Researcher: The target is a PPC domain-containing protein from an unclassified Spiroplasma.

Target sequence: MELREKGLDLIVYLNTGEEISKIINKIVREYKIIDAKVTGYGWLSFLEYGVLIENDPIFSQKNHLIELVTVGSLIGLVEEHEMKLMVSAATKKGQHIGEFINGTVVNEFSLTISIIKNDI

Starting binder sequence: NSNITEYYLDMSVEEFRRVADKAQEAYDNGDADEENKDLFTEENVQLLKDILEKAEEVDKKGERPIAVTDLSEDQFKAVVKMVRALKNQ

Computed backbone of the complex, before any changes:
Amino acid sequence: MELREKGLDLIVYLNTGEEISKIINKIVREYKIIDAKVTGYGWLSFLEYGVLIENDPIFSQKNHLIELVTVGSLIGLVEEHEMKLMVSAATKKGQHIGEFINGTVVNEFSLTISIIKNDI
Amino acid sequence: NSNITEYYLDMSVEEFRRVADKAQEAYDNGDADEENKDLFTEENVQLLKDILEKAEEVDKKGERPIAVTDLSEDQFKAVVKMVRALKNQ
């Protein structure tokens, strides 16, 4: 990966074979990020995402895509050191939207991690 | 390229075991609640027991969530209804 700092924004370029959740967690640890906004887009060879099926009890559907995936939007937050992201993606078979769990980069993927400062 | 779909129930093995035990009790007692009159059958109670056995095989720590596999749509609906009815008892 390549990382560039621009004020409170961390601009991250991921390479083929890198795992998005591992990279985000690494950056959160190294930069001691408590809270941040996360956005991203790019291409994956693997996407794991979840869909809430029932809210009482909580049942979740988890989907694994093992194919070329185009990510139009990865968006969400890091809160209390923990990421919660949503993904909107497409494959040749259709659209895939849900809670982002992980993805393996193919070609390229761009992330912006915007640190939220709330203390003085 | 193949999509894999899995279902997860946000409960621990111990919490789910209590639900399965209460479902067995409801079957044994002949629950007459009109909303649940056909819910706690021998077959449906066995669904919960099969899920519990599988969860114990896969995750010996018994942590949440529990993987739930190999259910038809009707079986899934029955499991949801039983858990909803019993989880807070």

Modeller: Every structure and binding outcome here comes from computational prediction rather than measurement.

Researcher: Is N3→S expected to increase the binder's affinity for the target?

Modeller: No, a decrease is expected. The binder's N3, in its N-terminal loop, rests against the target's L65, whereas the shorter serine only grazes L65 and H64. Binder S2 gains hydrogen bonds to the target's I66 and E67, but binder I4 and V80 lose packing. The lost side-chain contact probably outweighs the new bonds.

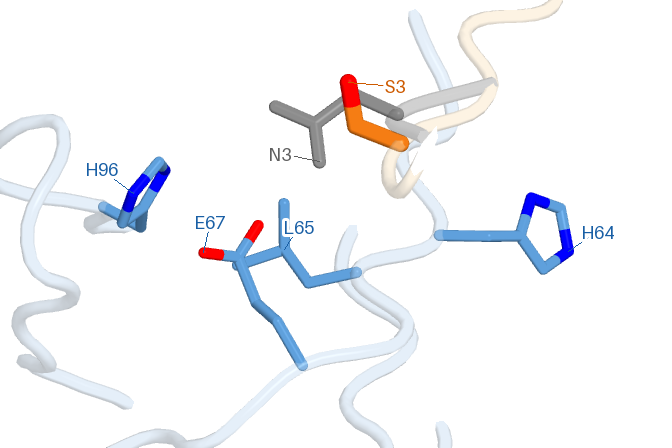
N3→S near H64, L65 and E67, with the old side chain gray, the new one orange and target residues blue. In every panel, a dashed line is a polar contact in that particular model; the text follows the consensus of the predictions, so the two can differ.

Researcher: Could E6→D together with R84→Q cost the binder some of its grip?

Modeller: Yes, the predicted grip loosens. Position 6, in the binder's first strand, keeps its backbone pairing with the target's K62. In helix 3, glutamine at 84 still bonds to the backbone of target D56, but being neutral, it replaces the salt bridge to target E54 with a hydrogen bond. Binder V68 also leaves target F59. Neither edit can be blamed individually.

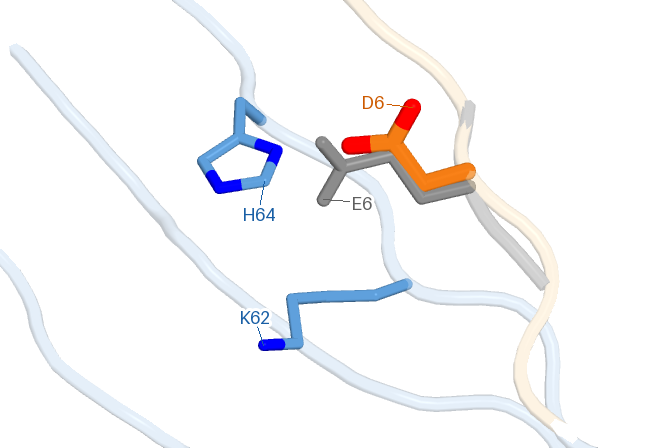
E6→D beside the target's K62 and H64.

Researcher: Suppose I say R84→Y would impair recognition of the target. True?

Modeller: Not true; predicted recognition stays about steady. Tyrosine gives up arginine's salt bridge to the target's E54 and its hydrogen bond to the D56 backbone, and lies against D56 instead. Packing by a large side chain can apparently substitute for those polar contacts. With no clear gain, the starting design remains the incumbent.

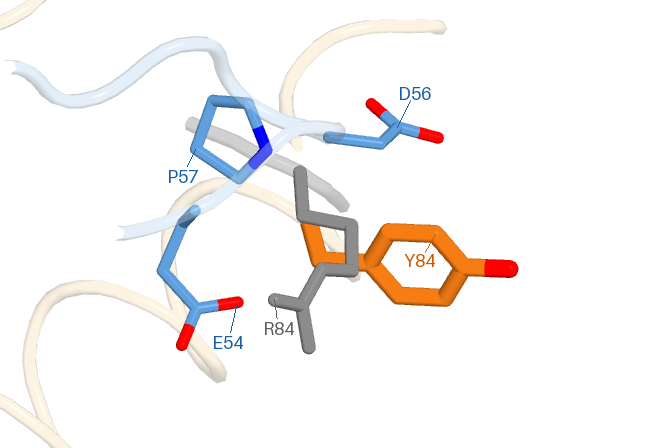
R84→Y with the target's E54, D56 and P57.

Researcher: Does binding survive V80→T intact?

Modeller: Yes, essentially intact in the prediction. The binder's V80, in helix 3, touches the target's E54 and F59. Threonine keeps only the E54 contact, but it has nearly valine's shape, with a hydroxyl replacing a methyl, which may be why it is tolerated. The incumbent keeps valine.

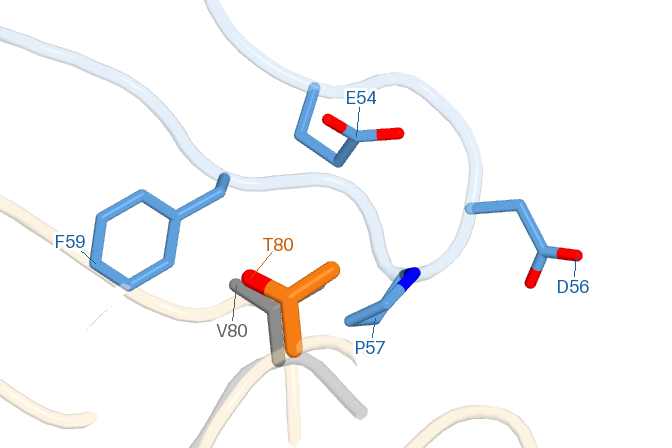
V80→T among the target's E54, D56, P57 and F59.

Researcher: Is the R84→N variant a poorer binder than the incumbent?

Modeller: Yes, it is predicted to be poorer. Asparagine loses the salt bridge to the target's E54 and the hydrogen bond to D56, and only brushes D56 and P57. Tyrosine gave up the same bonds at no clear cost, so the likely trouble is reach: asparagine is too short to offer packing in exchange.

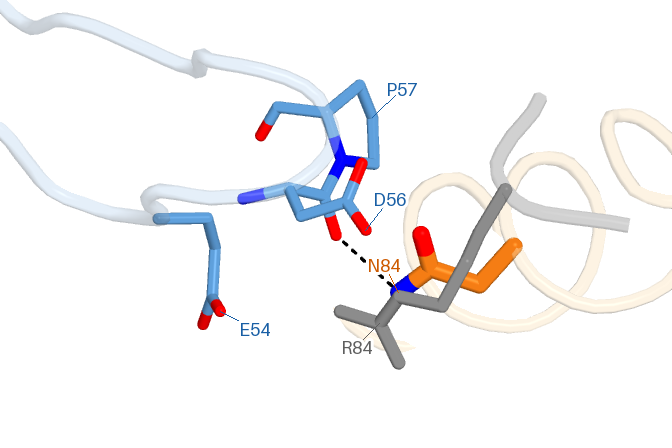
R84→N with the target's E54, D56 and P57.

Researcher: Is the L9→W variant worse at binding than the incumbent?

Modeller: Yes, the prediction is worse. The binder's L9, in the first strand, sits against the target's P57 and F59, and so does tryptophan. Binder Y8 picks up contact with target S60, but binder V80 loses F59. The bulky ring may crowd a hydrophobic patch that the strand shares with helix 3.

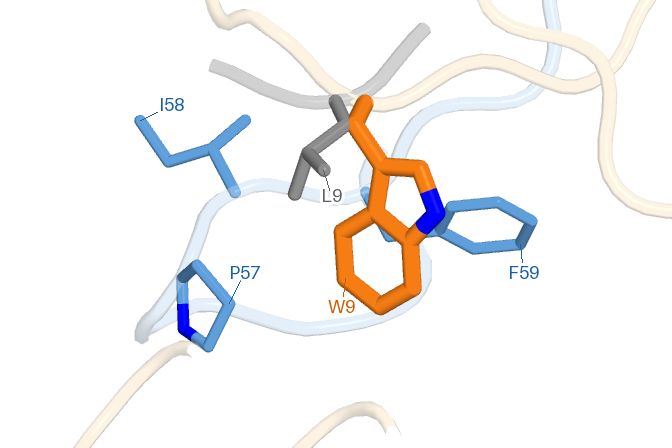
L9→W against the target's P57, I58 and F59.

Researcher: Is T5→H expected to raise affinity?

Modeller: No, it is expected to fall. The binder's T5 lies against the target's Q61 and hydrogen-bonds to N63, and its branched shape suits a strand. With histidine, the modelled arrangement is too uncertain to assign contacts. Threonine's small size and hydroxyl may matter, but the cause remains unclear.

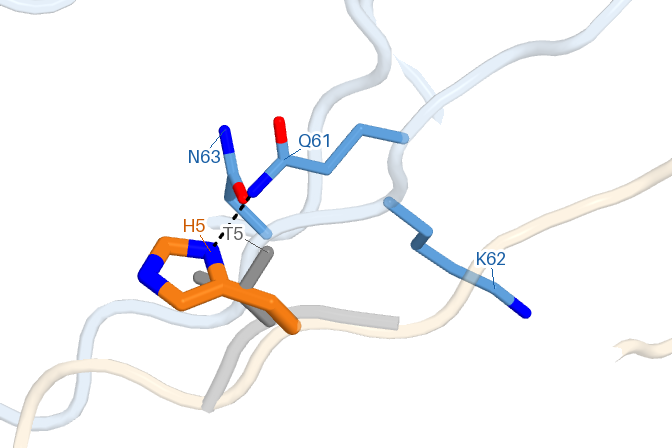
T5→H near the target's Q61, K62 and N63.

Researcher: Could F76→E cost the binder some grip?

Modeller: No, the predicted grip tightens. The binder's F76, in helix 3, contacts the target's I53 and F59, while glutamate touches only F59. Less packing does not explain a gain. Perhaps a flexible side chain, able to turn its charge toward water, fits here more easily than a rigid ring. This variant becomes the incumbent.

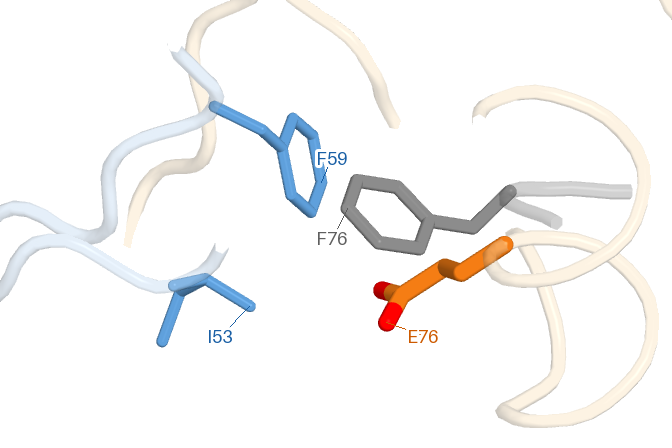
F76→E beside the target's I53 and F59.

Researcher: Say I claim E76→Y would impair recognition. True?

Modeller: True, recognition is predicted to suffer. Tyrosine meets the target's F59 just as glutamate does, and binder V80 gains contact with target P57, so the contacts show no obvious defect. Still, both aromatic residues trail glutamate, suggesting that a ring is a poor fit here. E76 stays.

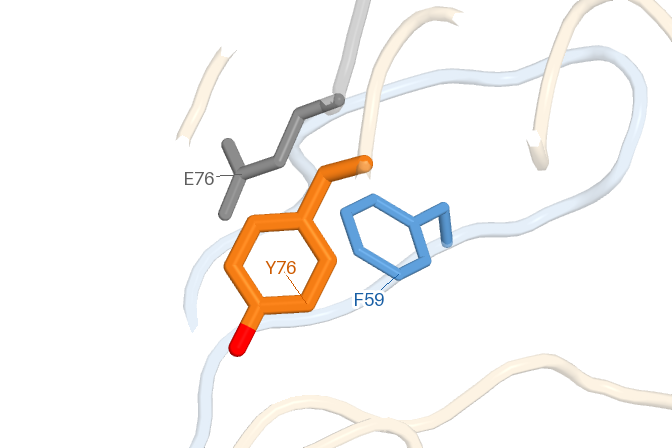
E76→Y next to the target's F59.

Researcher: Does binding come through I4→V intact?

Modeller: Yes, predicted binding is about the same. In the binder's first strand, both residues pair backbone to backbone with the target's H64 and rest against it. Both are branched and favor strands, and isoleucine's extra carbon seems to add little. The incumbent is unchanged.

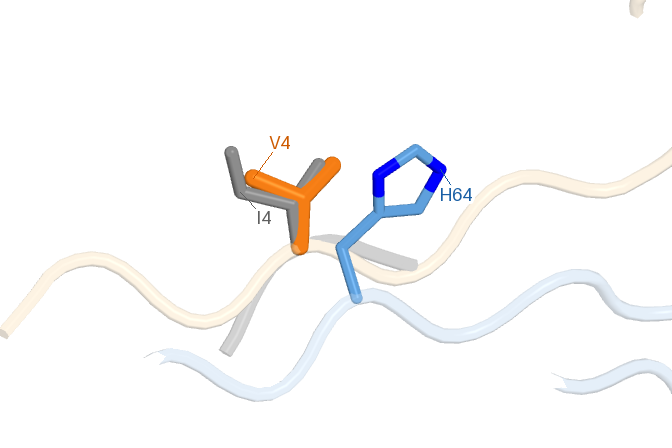
I4→V alongside the target's H64.

Researcher: Does Y8→D make a poorer binder than the incumbent?

Modeller: Yes, a far poorer one in the prediction. The binder's Y8 pairs with the backbone of the target's S60 and packs against K62. Aspartate keeps both contacts and adds a salt bridge to K62, while binder V68 loses target F59. The charge pair probably cannot replace a broad ring lying along the lysine, and aspartate is also poorly suited to strands.

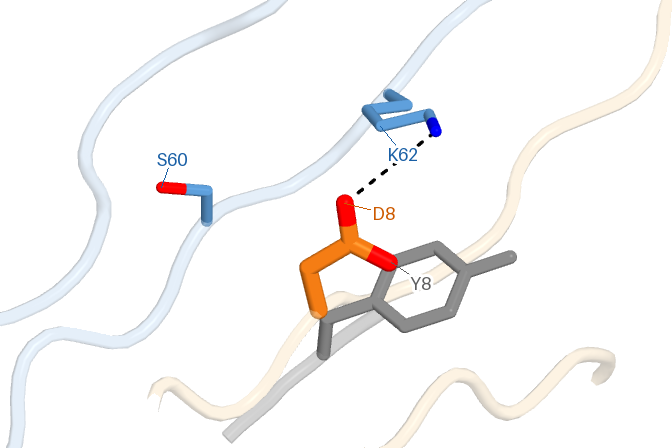
Y8→D with the target's S60 and K62.

Researcher: Is the V83→L variant worse at binding than the incumbent?

Modeller: Yes, it is predicted to be worse. The binder's V83, in helix 3, rests on the target's P57, but leucine makes no consistent target contact. Binder V68 and E76 also leave target F59, and binder R84 loses its bond to the D56 backbone. New packing appears on target I53 and P57, so the larger residue may be shifting the helix into a less favorable position.

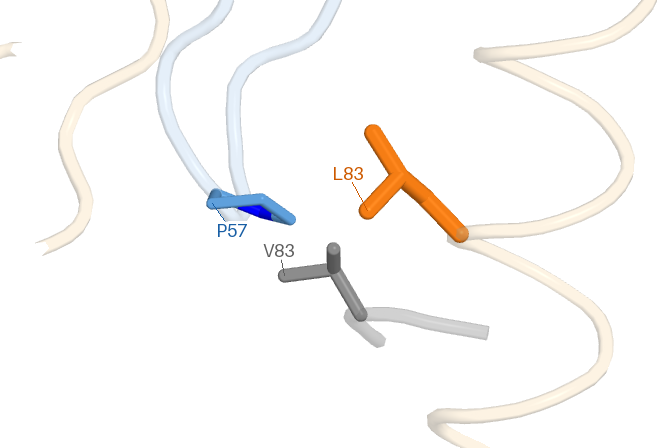
V83→L near the target's P57.

Researcher: Is I4→Y expected to increase affinity?

Modeller: Yes, an increase is expected. Tyrosine preserves the strand pairing and packing with the target's H64, adds a further hydrogen bond to that residue, and reaches target I66. Isoleucine and valine perform alike here, so a longer aromatic side chain with a polar tip seems to offer something they lack. The new incumbent carries Y4 and E76.

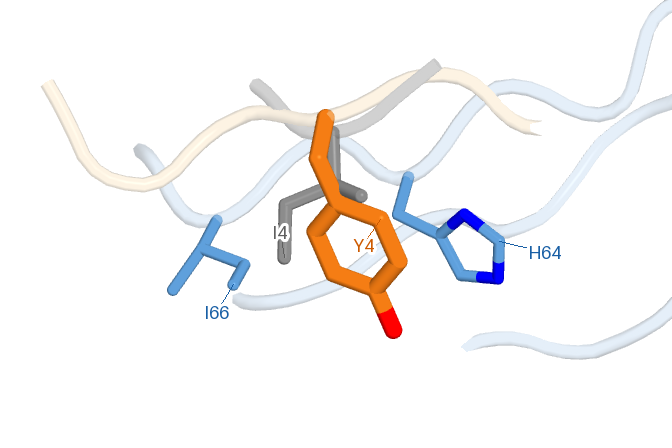
I4→Y beside the target's H64 and I66.

Researcher: Could N1→D together with A85→I cost some grip?

Modeller: No, the modelled grip tightens. At the binder's N-terminus, asparagine only skims the target's K93, whereas aspartate forms a salt bridge with it. Position 85, in helix 3, has no lasting target contact either way. Binder S2 also gains packing on target I66. The salt bridge is a plausible cause, but isoleucine could act through the binder's fold, and the edits are not separated. Both enter the incumbent.

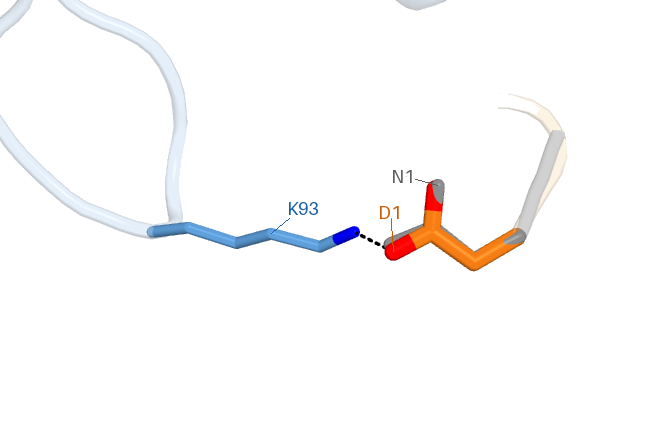
N1→D with the target's K93.

Researcher: Is it true that L9→Y would impair recognition?

Modeller: True, impairment is predicted. Tyrosine keeps leucine's contacts with the target's P57 and F59, but binder V80 comes away from P57, and binder Y4 and E6 lose side-chain hydrogen bonds to target H64. As with tryptophan, a ring appears to disturb the surrounding fit, despite some new packing nearby. L9 stays.

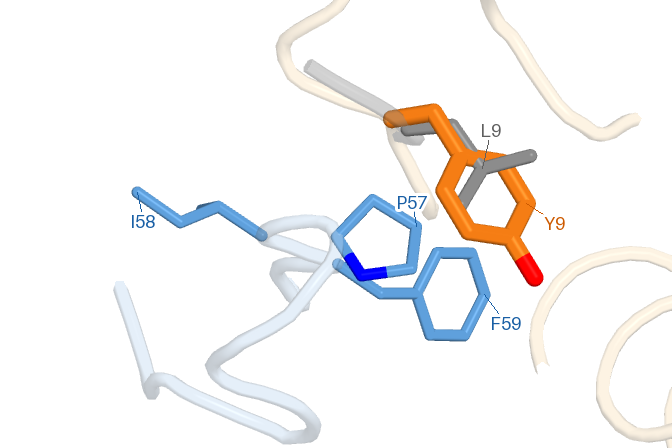
L9→Y against the target's P57, I58 and F59.

Researcher: Does binding survive the reversal Y4→I intact?

Modeller: No, it is predicted to weaken. Isoleucine retains the backbone pairing and packing with the target's H64 but cannot make tyrosine's side-chain hydrogen bond to it. Binder K87 also loses contact with target P57. Tyrosine's advantage therefore holds with D1 and I85 present, and Y4 stays.

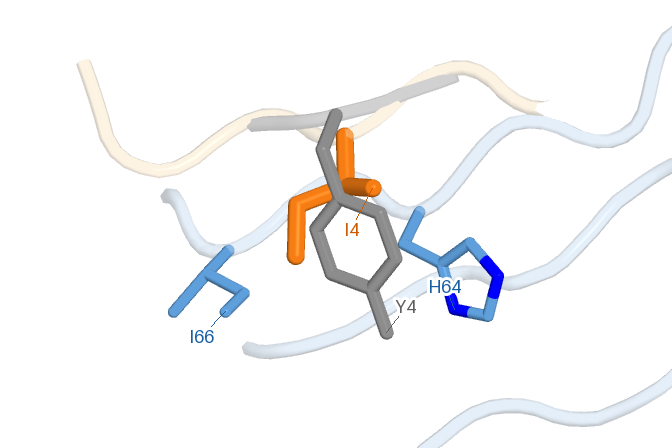
Y4→I beside the target's H64 and I66.

Researcher: Is the N3→F variant a poorer binder than the incumbent?

Modeller: Yes, poorer by prediction. In the incumbent, the binder's N3 touches the target's L65 and also hydrogen-bonds to E67 and the I66 backbone. Phenylalanine packs against N63 and L65 but can make neither bond. Binder D1 switches its salt bridge from target K93 to K92, and binder Y4 and Y7 lose hydrogen bonds. Asparagine's amide seems to hold this end in place.

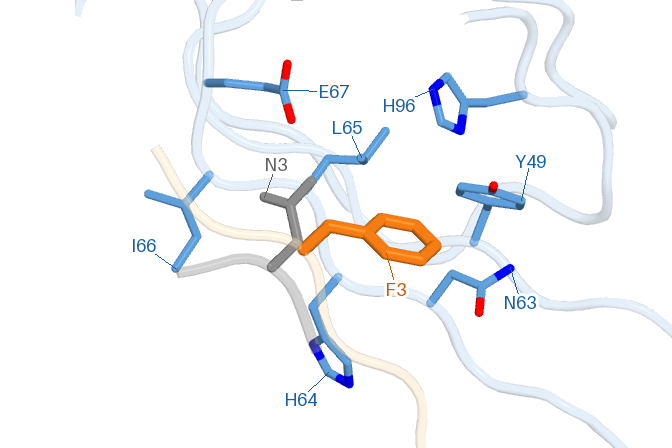
N3→F among the target's N63, L65, I66 and E67.

Researcher: Is N3→Q worse at binding than the incumbent?

Modeller: Yes, worse binding is predicted. Glutamine keeps the contact with the target's L65 and the bond to E67, but misses the I66 backbone, which binder S2 takes up. Binder D1 again moves from target K93 to K92. An amide alone appears insufficient, since one extra carbon changes where it lands.

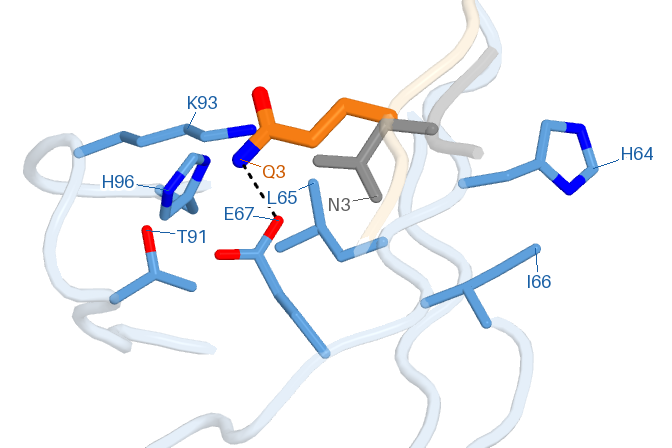
N3→Q near the target's L65, I66, E67 and K93.

Researcher: Are N3→Y and E6→Q together expected to increase affinity?

Modeller: No, a large decrease is expected. Tyrosine packs against the target's N63 and L65 and bonds to N63, but abandons I66 and E67. Glutamine at 6 keeps the backbone pairing with target K62 and loses the bond to H64. Binder D1's salt bridge and side-chain hydrogen bonds from binder Y4 and Y7 also go. The damage resembles that from N3→F, though it cannot be divided between these edits.

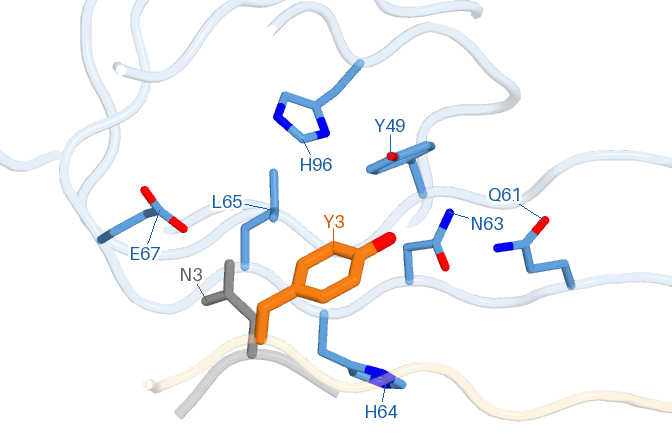
N3→Y among the target's N63, H64, L65 and E67.

Researcher: Which design is best overall?

Modeller: The incumbent carrying N1→D, I4→Y, F76→E and A85→I. It is predicted to bind far better than the starting design, with a confidently modelled interface.

Final binder sequence: DSNYTEYYLDMSVEEFRRVADKAQEAYDNGDADEENKDLFTEENVQLLKDILEKAEEVDKKGERPIAVTDLSEDQEKAVVKMVRILKNQ

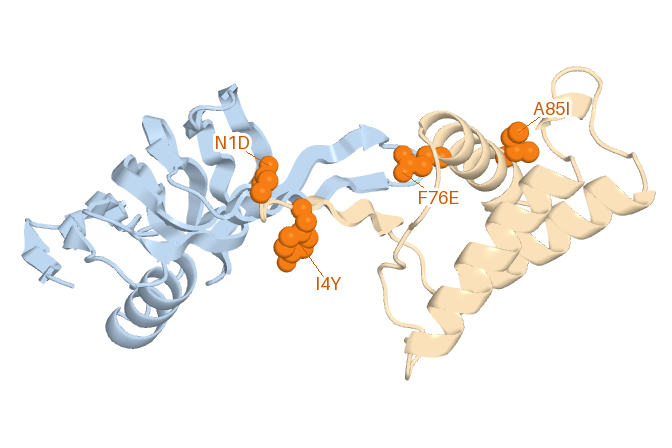
The final complex, with the target pale blue, the binder pale orange and side chains that differ from the start as orange spheres.

Researcher: What does this target want from a binder?

Modeller: The predictions favor a strand that pairs with the target's backbone at H64, K62, S60 and I58, through binder positions 4, 6, 8 and 10. Along it, they favor tyrosine at 4 to bond with target H64, threonine at 5 beside Q61 and N63, tyrosine at 8 against K62, and leucine at 9 on P57 and F59. Ahead of the strand, asparagine at 3 outperforms every replacement tried, and aspartate at 1 pairs with target K93, though its benefit is not separated from that of I85.

The binder's helix 3 covers the target's E54, D56, P57 and F59. There the predictions favor glutamate at 76, a small branched residue at 80, valine at 83 and a side chain with reach at 84, such as arginine or tyrosine, while K87 forms a salt bridge with target D56.

They argue against rings at binder positions 3, 9 and 76, leucine at 83, asparagine at 84 and, less certainly, histidine at 5. They also argue strongly against trading the tyrosine at 8 for aspartate, even though that creates a salt bridge.